# Side-chain replacements in an antibody Fv modelled against CyaY

The target was the iron-sulfur cluster assembly protein CyaY from Azotobacter vinelandii: MSLTEARFHELIDDLQQNVEDVFEDSDLDVDLENSAGVLSVRFENGSQLILSRQEPLRQLWLAARSGGFHFDYDEAGGRWICDASGDSLGELLARVTLEQIGEELEFPEL

The starting binder was an antibody Fv: VH: QVTLVESGGGVVQPGRSLRLSCAFSGFSLSTSTVGVGWIRQAPGKGLEWVAHIYFRDDKYYNPALKSRFTISRDNSKNTLYLQMNSLRAEDTAVYFCARIEEQNDHLFDYWGQGTTVTVSS VL: DIQMTQSPSFLSASVGDRVSITCKASQDIKRYVAWYQQKPGKAPKLLIYYASFLQSGVPDRFSGSGSGTDFTLTISSLQPEDFATYYCQQYYSTPWTFGQGTKLEIK

Predicted starting complex, target first:
């Protein structure tokens, strides 16, 4: 069952806030910016993560140094799943953060 | 500005070998999301993927060509190579070099002009 | 291996026409389809990626649609420079494969 527009934006707002909270609660020196529904996380080394929403597709997109990832929301599991690999957003965020800055962070179920 | 320039094509006899080169600039294979590859087009025919390679030397081949063709690169020269062995008439084609940029989901976003290989006696 | 079947193989149309070219994958490839334009003696040019996203510098009369197995490239109002051969390509899994091409000619 496809998401309504309102539900989709609510889910993306929630995940973006959760991601911001993880970085804000860390000791890491990162620059967080959420503008026009796009969350940017810029690390001290100049690399970044970008979480954007693709409304017509009801998808979350993550741009990381290692690649671009496209996520569909799994209503039954309550998390975002990469359409190519089946990894959850939380798994991918942890992986790309470790790859980009060498830090292990825990992300909630996303 | 991204550019790719192929060279090394020519006329060769069946059973011989040929090595193609692709000199590229405006990007580097030092990033993990960038790759380069070869696509060929026989006269009057469509496009056929040959092989591609990524920064970490991950290589992918068309299974029909894997036994005879080897892709490689020299990062210090920003150059991609295609070693073609045991050439056959069916390998006659224009060989294009193309960039793969996966971070923004742009597959084969920049192409060279191609180099022509003709296999005949 | 994933086969990509284009139809039609040839299309004759006039300037100003709306034309559509279809591509069918032999299995579910999600949205991992690109479309290319190729003019005689030239390299292919990327038009569309991820089934529906327009490459930078490509006119907005080009559009792509579809997911799963059935994909469509549409040109909303054909221009003289659009007469070319068009290819779809799947990049869901290797070996990456192209459709056989659709030649678009002036009527």

Binder residues are labelled heavy or light, and numbering runs sequentially along each chain rather than by an antibody convention. Every structure and binding outcome described here was computed, not measured.

The site lay on the target's strands and the residues around them. In the starting model, light Tyr50 (CDR-L2) rested against target Leu57, Trp61 and His70 and hydrogen-bonded to target Gln59 and Asp83. Light Phe53 met target Gln54, Leu57 and Trp61, light Arg31 also lay on target Leu57, and light Tyr32 engaged target Asp83 and Ala84. Heavy Thr33 sat against target Arg65, Ser66 and Gly67, while heavy Gln103 hydrogen-bonded to the backbone of target Ala64. This design was the first baseline, and each mutant was made from, and compared with, the best design up to that point.

1. Heavy Arg56 to Glu, in CDR-H2, was expected to leave affinity about the same. The arginine had no consistent partner, whereas the glutamate formed a salt bridge with target Arg65. Heavy Glu102 also gained a backbone hydrogen bond to target Gly68. These additions brought no clear benefit, perhaps because pairing exposed charges only just repays the cost of removing their water. Heavy Arg56 stayed in the baseline.

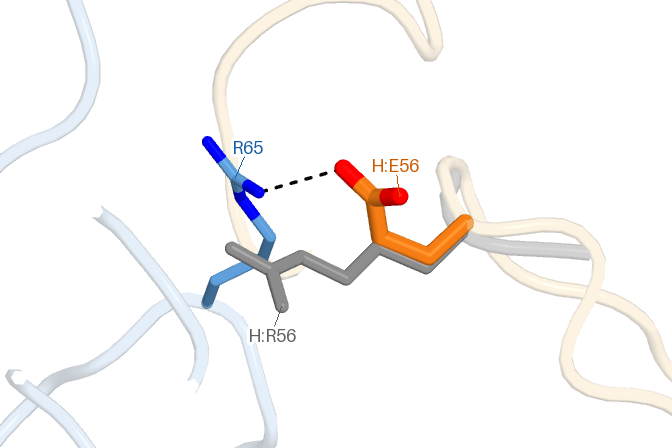
Heavy Arg56 to Glu beside target Arg65, with the old side chain in gray, the new one in orange and the target residue in blue. Only one of the repeated predictions is pictured each time, with dashes for its possible hydrogen bonds; the discussion ignores those that don't recur across predictions.

2. Changing heavy Ser32 to Asn, in CDR-H1, made little difference to predicted affinity. The serine had only grazed target Arg65 and Ser66. The longer asparagine settled against target Arg65, and heavy Arg56 formed a salt bridge with target Glu99. The added contacts did not translate into an advantage, and the replacement was not kept.

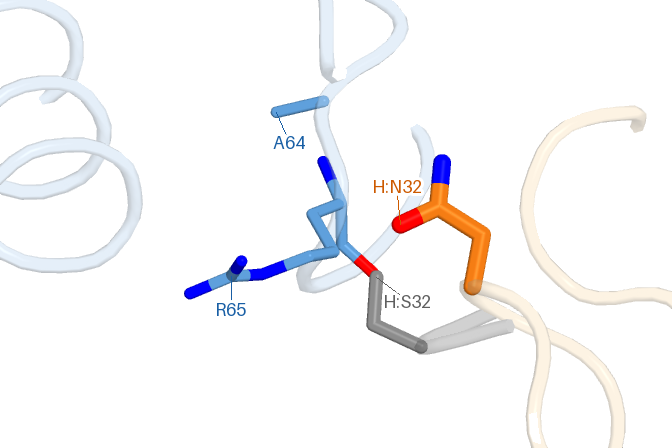
Heavy Ser32 to Asn, shown with target Ala64 and Arg65.

3. Heavy Arg56 to Ser was expected to reduce affinity. The mutant could not be placed reliably on the target. Since the arginine had made no lasting contact, no specific lost interaction explained the decline. The starting design remained the baseline.

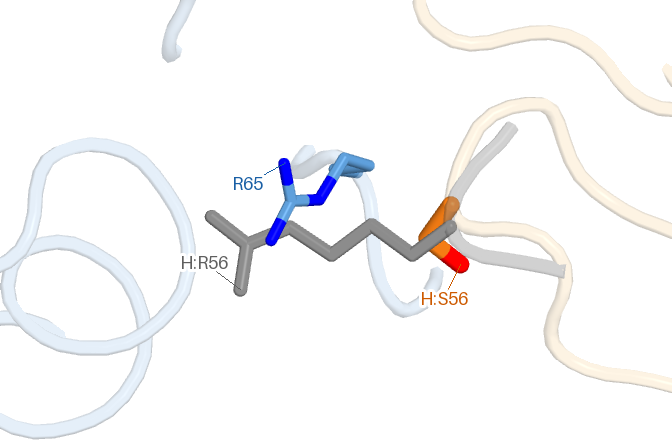
Heavy Arg56 to Ser, with target Arg65 drawn.

4. Heavy Arg56 to Asp was expected to enhance affinity. Neither side chain held a persistent contact with the target, so the contacts did not account for the gain. A negative charge may suit the neighbourhood of target Arg65, but glutamate had been neutral, which suggested that side-chain length or loop geometry also mattered. This mutant became the baseline.

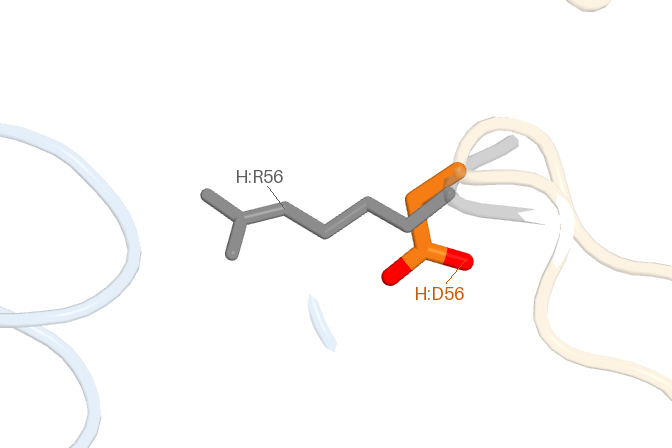
Heavy Arg56 to Asp, with no target residue near enough to be drawn.

5. With heavy Glu102 to Tyr, in CDR-H3, predicted affinity fell. The glutamate's backbone had hydrogen-bonded to that of target Gly68. The tyrosine instead lay against target Ala63, Ala64 and Gly67 and hydrogen-bonded to the backbone of target Ala64 and Arg65. The binder moved, bringing heavy Ser32 to target Ser47 and Gln48. The new contacts gave no obvious reason for the loss, and the baseline kept its glutamate.

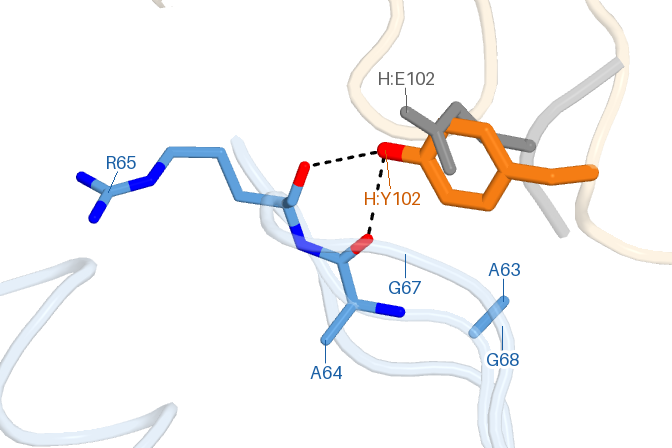
Heavy Glu102 to Tyr among target Ala63, Ala64, Arg65, Gly67 and Gly68.

6. Light Arg31 to His, in CDR-L1, was expected to reduce affinity sharply. The arginine had rested on target Leu57, and the mutant had no dependable binding orientation. Arginine's long, flexible chain can offer a nonpolar surface to a leucine, and the shorter histidine may have been unable to do so. The replacement was dropped.

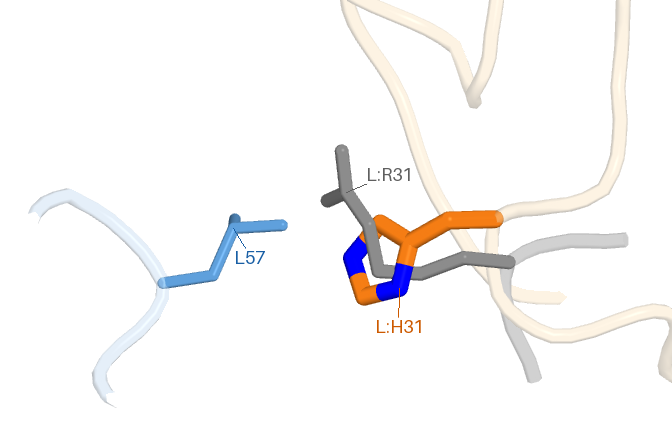
Light Arg31 to His, shown with target Leu57.

7. Replacement of heavy Phe55 to Trp, in CDR-H2, left expected affinity essentially unchanged. Where the phenylalanine had merely brushed target Arg65, the tryptophan lay against it and hydrogen-bonded to its backbone. Heavy Thr33 also gained contacts along target Arg65 to Gly67. As in the first two mutants, closer engagement of target Arg65 was not enough, and the baseline stood.

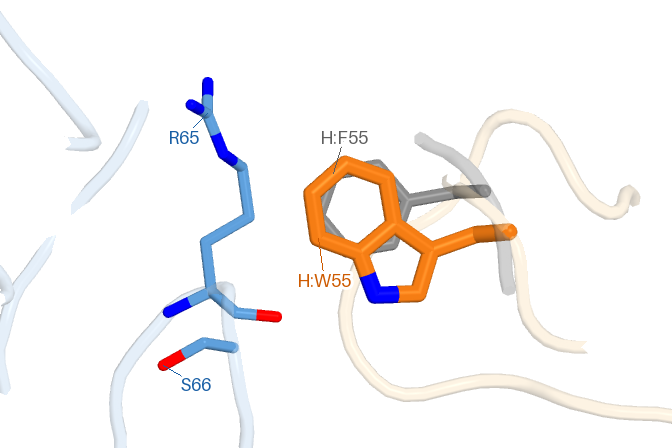
Heavy Phe55 to Trp next to target Arg65 and Ser66.

8. Light Tyr50 to Pro brought a large predicted loss of affinity. The tyrosine had combined packing against target Leu57, Trp61 and His70 with hydrogen bonds to target Gln59 and Asp83, whereas the mutant yielded no trustworthy model of the complex. Proline has neither an aromatic ring nor a hydroxyl, and its constrained backbone may also have distorted the loop. The tyrosine was retained.

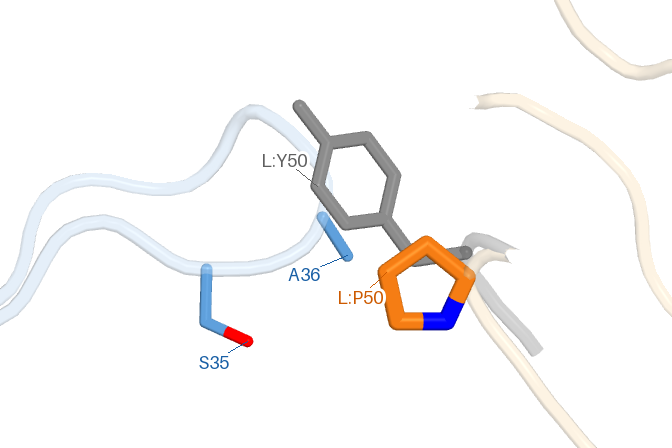
Light Tyr50 to Pro, with target Ser35 and Ala36 drawn.

9. Heavy Glu102 to Trp was expected to enhance affinity. The backbone hydrogen bond to target Gly68 gave way to packing on target Gly67 and Gly68, whose lack of side chains can let a flat ring approach closely. The binder repositioned, with heavy Ser32 reaching target Ser47 and the Gln48 backbone, and heavy Thr33 reaching target Ile50. Because tyrosine had been unfavourable here, the benefit probably depended on the indole's particular size and shape. Heavy Trp102 joined heavy Asp56 in the baseline.

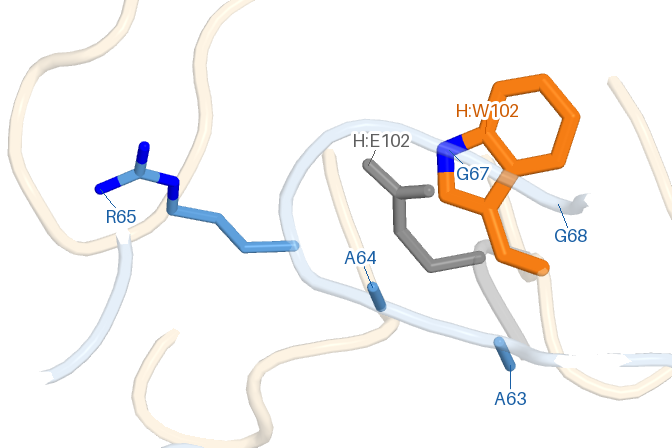
Heavy Glu102 to Trp, shown with target Ala63, Ala64, Arg65, Gly67 and Gly68.

10. Taking heavy Trp102 to Ser lowered predicted affinity. The serine still touched target Gly67 and restored the backbone hydrogen bond to target Gly68. However, the binder shifted, gaining contacts at target Ala63 and Arg65 while heavy Ser32 and Thr33 lost those with target Ser47, Gln48 and Ile50. A small side chain apparently could not support the arrangement seen with tryptophan, which stayed in the baseline.

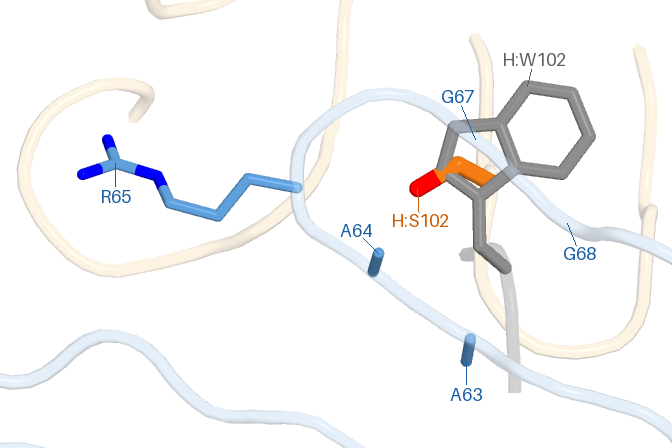
Heavy Trp102 to Ser near target Ala63, Ala64, Arg65, Gly67 and Gly68.

11. For heavy His106 to Trp, in CDR-H3, the expectation was reduced affinity. The histidine had no regular target contact, while the tryptophan lay on target Gly67 and hydrogen-bonded to its backbone. In the accompanying shift, heavy Trp102 left target Gly67 for Ile50 and Ala63, and heavy Thr33 lost its hold on those two residues. The rearrangement may have cost more than the new contacts returned. The baseline was unchanged.

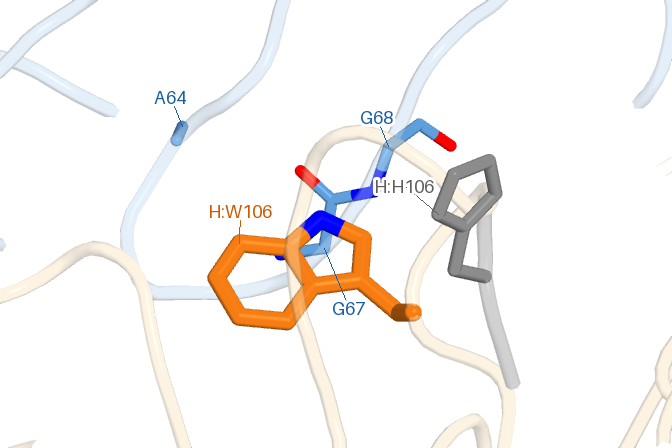
Heavy His106 to Trp alongside target Ala64, Gly67 and Gly68.

12. Heavy His106 to Tyr was expected to enhance affinity greatly. Unlike the unengaged histidine, the tyrosine covered target Ala63, Gly67 and Gly68 and hydrogen-bonded to the backbone of target Ala64, without reorienting the binder. Heavy Thr31 gained hydrogen bonds to target Gln48 and the Gly46 backbone, and heavy Phe55 met target Gly46. Some packing was lost, including that of heavy Trp102 on target Gly67. Tyrosine plausibly fitted this patch of small residues by reaching further than histidine without the bulk of tryptophan. The mutant became the baseline.

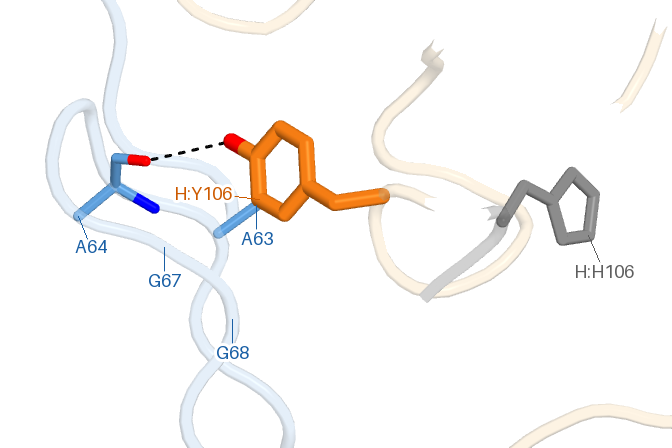
Heavy His106 to Tyr alongside target Ala63, Ala64, Gly67 and Gly68.

13. Light Tyr50 to His weakened predicted binding. The histidine kept contact with target Trp61 and His70, but no longer reached target Leu57 or hydrogen-bonded to target Gln59 and Asp83. The binder also moved, altering the hydrogen bonds of heavy Thr31. Together with the proline result, this suggested that the position needed tyrosine's reach and hydroxyl as well as a ring. The replacement was not carried forward.

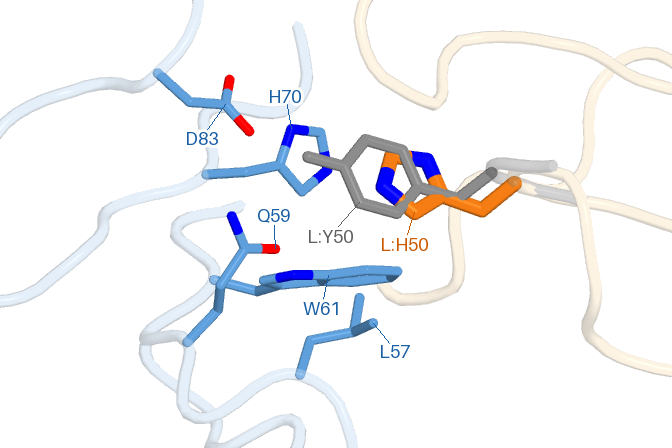
Light Tyr50 to His among target Leu57, Gln59, Trp61, His70 and Asp83.

14. Heavy Thr31 to Ser, in CDR-H1, was expected to reduce affinity. The threonine had hydrogen-bonded to target Arg42, Gln48 and the Gly46 backbone, and had also packed against target Gln48. The serine made only glancing contact with that glutamine, and heavy Thr33 and Phe55 lost target Ile50 and Gly46, respectively. Both side chains carry a hydroxyl, so threonine's methyl group probably supplied packing and helped orient the hydrogen bonds. The threonine was kept.

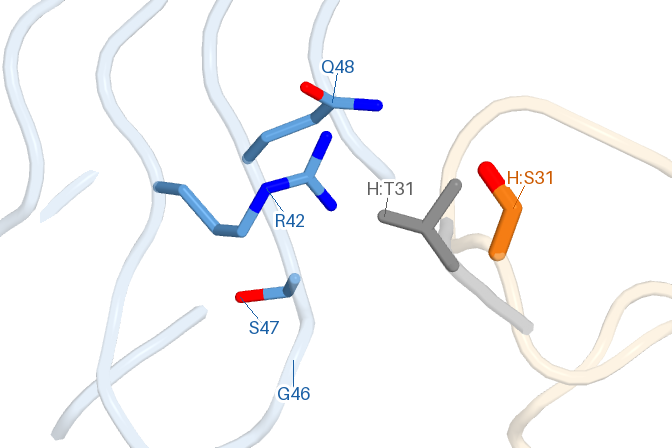
Heavy Thr31 to Ser, shown with target Arg42, Gly46, Ser47 and Gln48.

The best design overall was mutant 12, which carried heavy Arg56 to Asp, Glu102 to Trp and His106 to Tyr. Its interface was modelled with confidence, and its expected affinity was far above that of the start. Its sequence was: VH: QVTLVESGGGVVQPGRSLRLSCAFSGFSLSTSTVGVGWIRQAPGKGLEWVAHIYFDDDKYYNPALKSRFTISRDNSKNTLYLQMNSLRAEDTAVYFCARIEWQNDYLFDYWGQGTTVTVSS VL: DIQMTQSPSFLSASVGDRVSITCKASQDIKRYVAWYQQKPGKAPKLLIYYASFLQSGVPDRFSGSGSGTDFTLTISSLQPEDFATYYCQQYYSTPWTFGQGTKLEIK

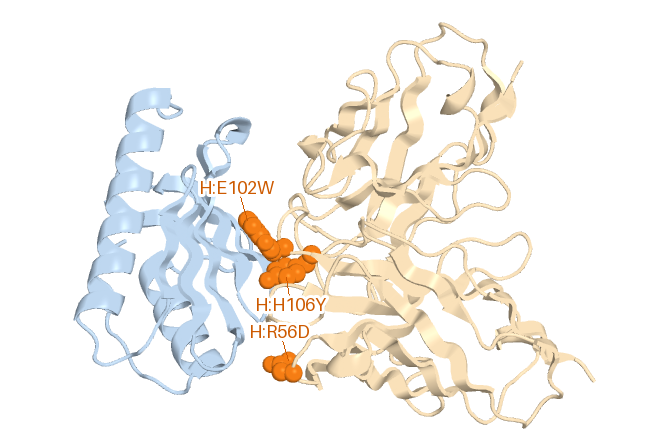
The whole final complex, with the target in pale blue, the binder in pale orange and the side chains that differ from the start as orange spheres.

On the light chain, the predictions favoured an aromatic cluster around target Leu57, Trp61, His70 and Asp83. Light Tyr50 supplied both packing and hydrogen bonds, flanked by light Tyr32, Tyr49 and Phe53, which were not varied. The long side chain of light Arg31 was preferred over histidine against target Leu57.

On the heavy chain, they favoured Tyr106 over the target's Ala63, Gly67 and Gly68 patch, and Trp102, which in the final model lay on target Ile50 and Ala63. They also favoured a branched hydroxyl side chain at heavy Thr31, facing target Arg42 and Gln48, and a short acid at heavy Asp56, which ultimately formed a salt bridge with target Arg65.

The predictions disfavoured histidine at light 31, proline or histidine at light 50, serine at heavy 31, 56 or 102, tyrosine at heavy 102 and tryptophan at heavy 106. Aromatic residues were therefore not interchangeable, and added contact with target Arg65 did not by itself raise expected affinity.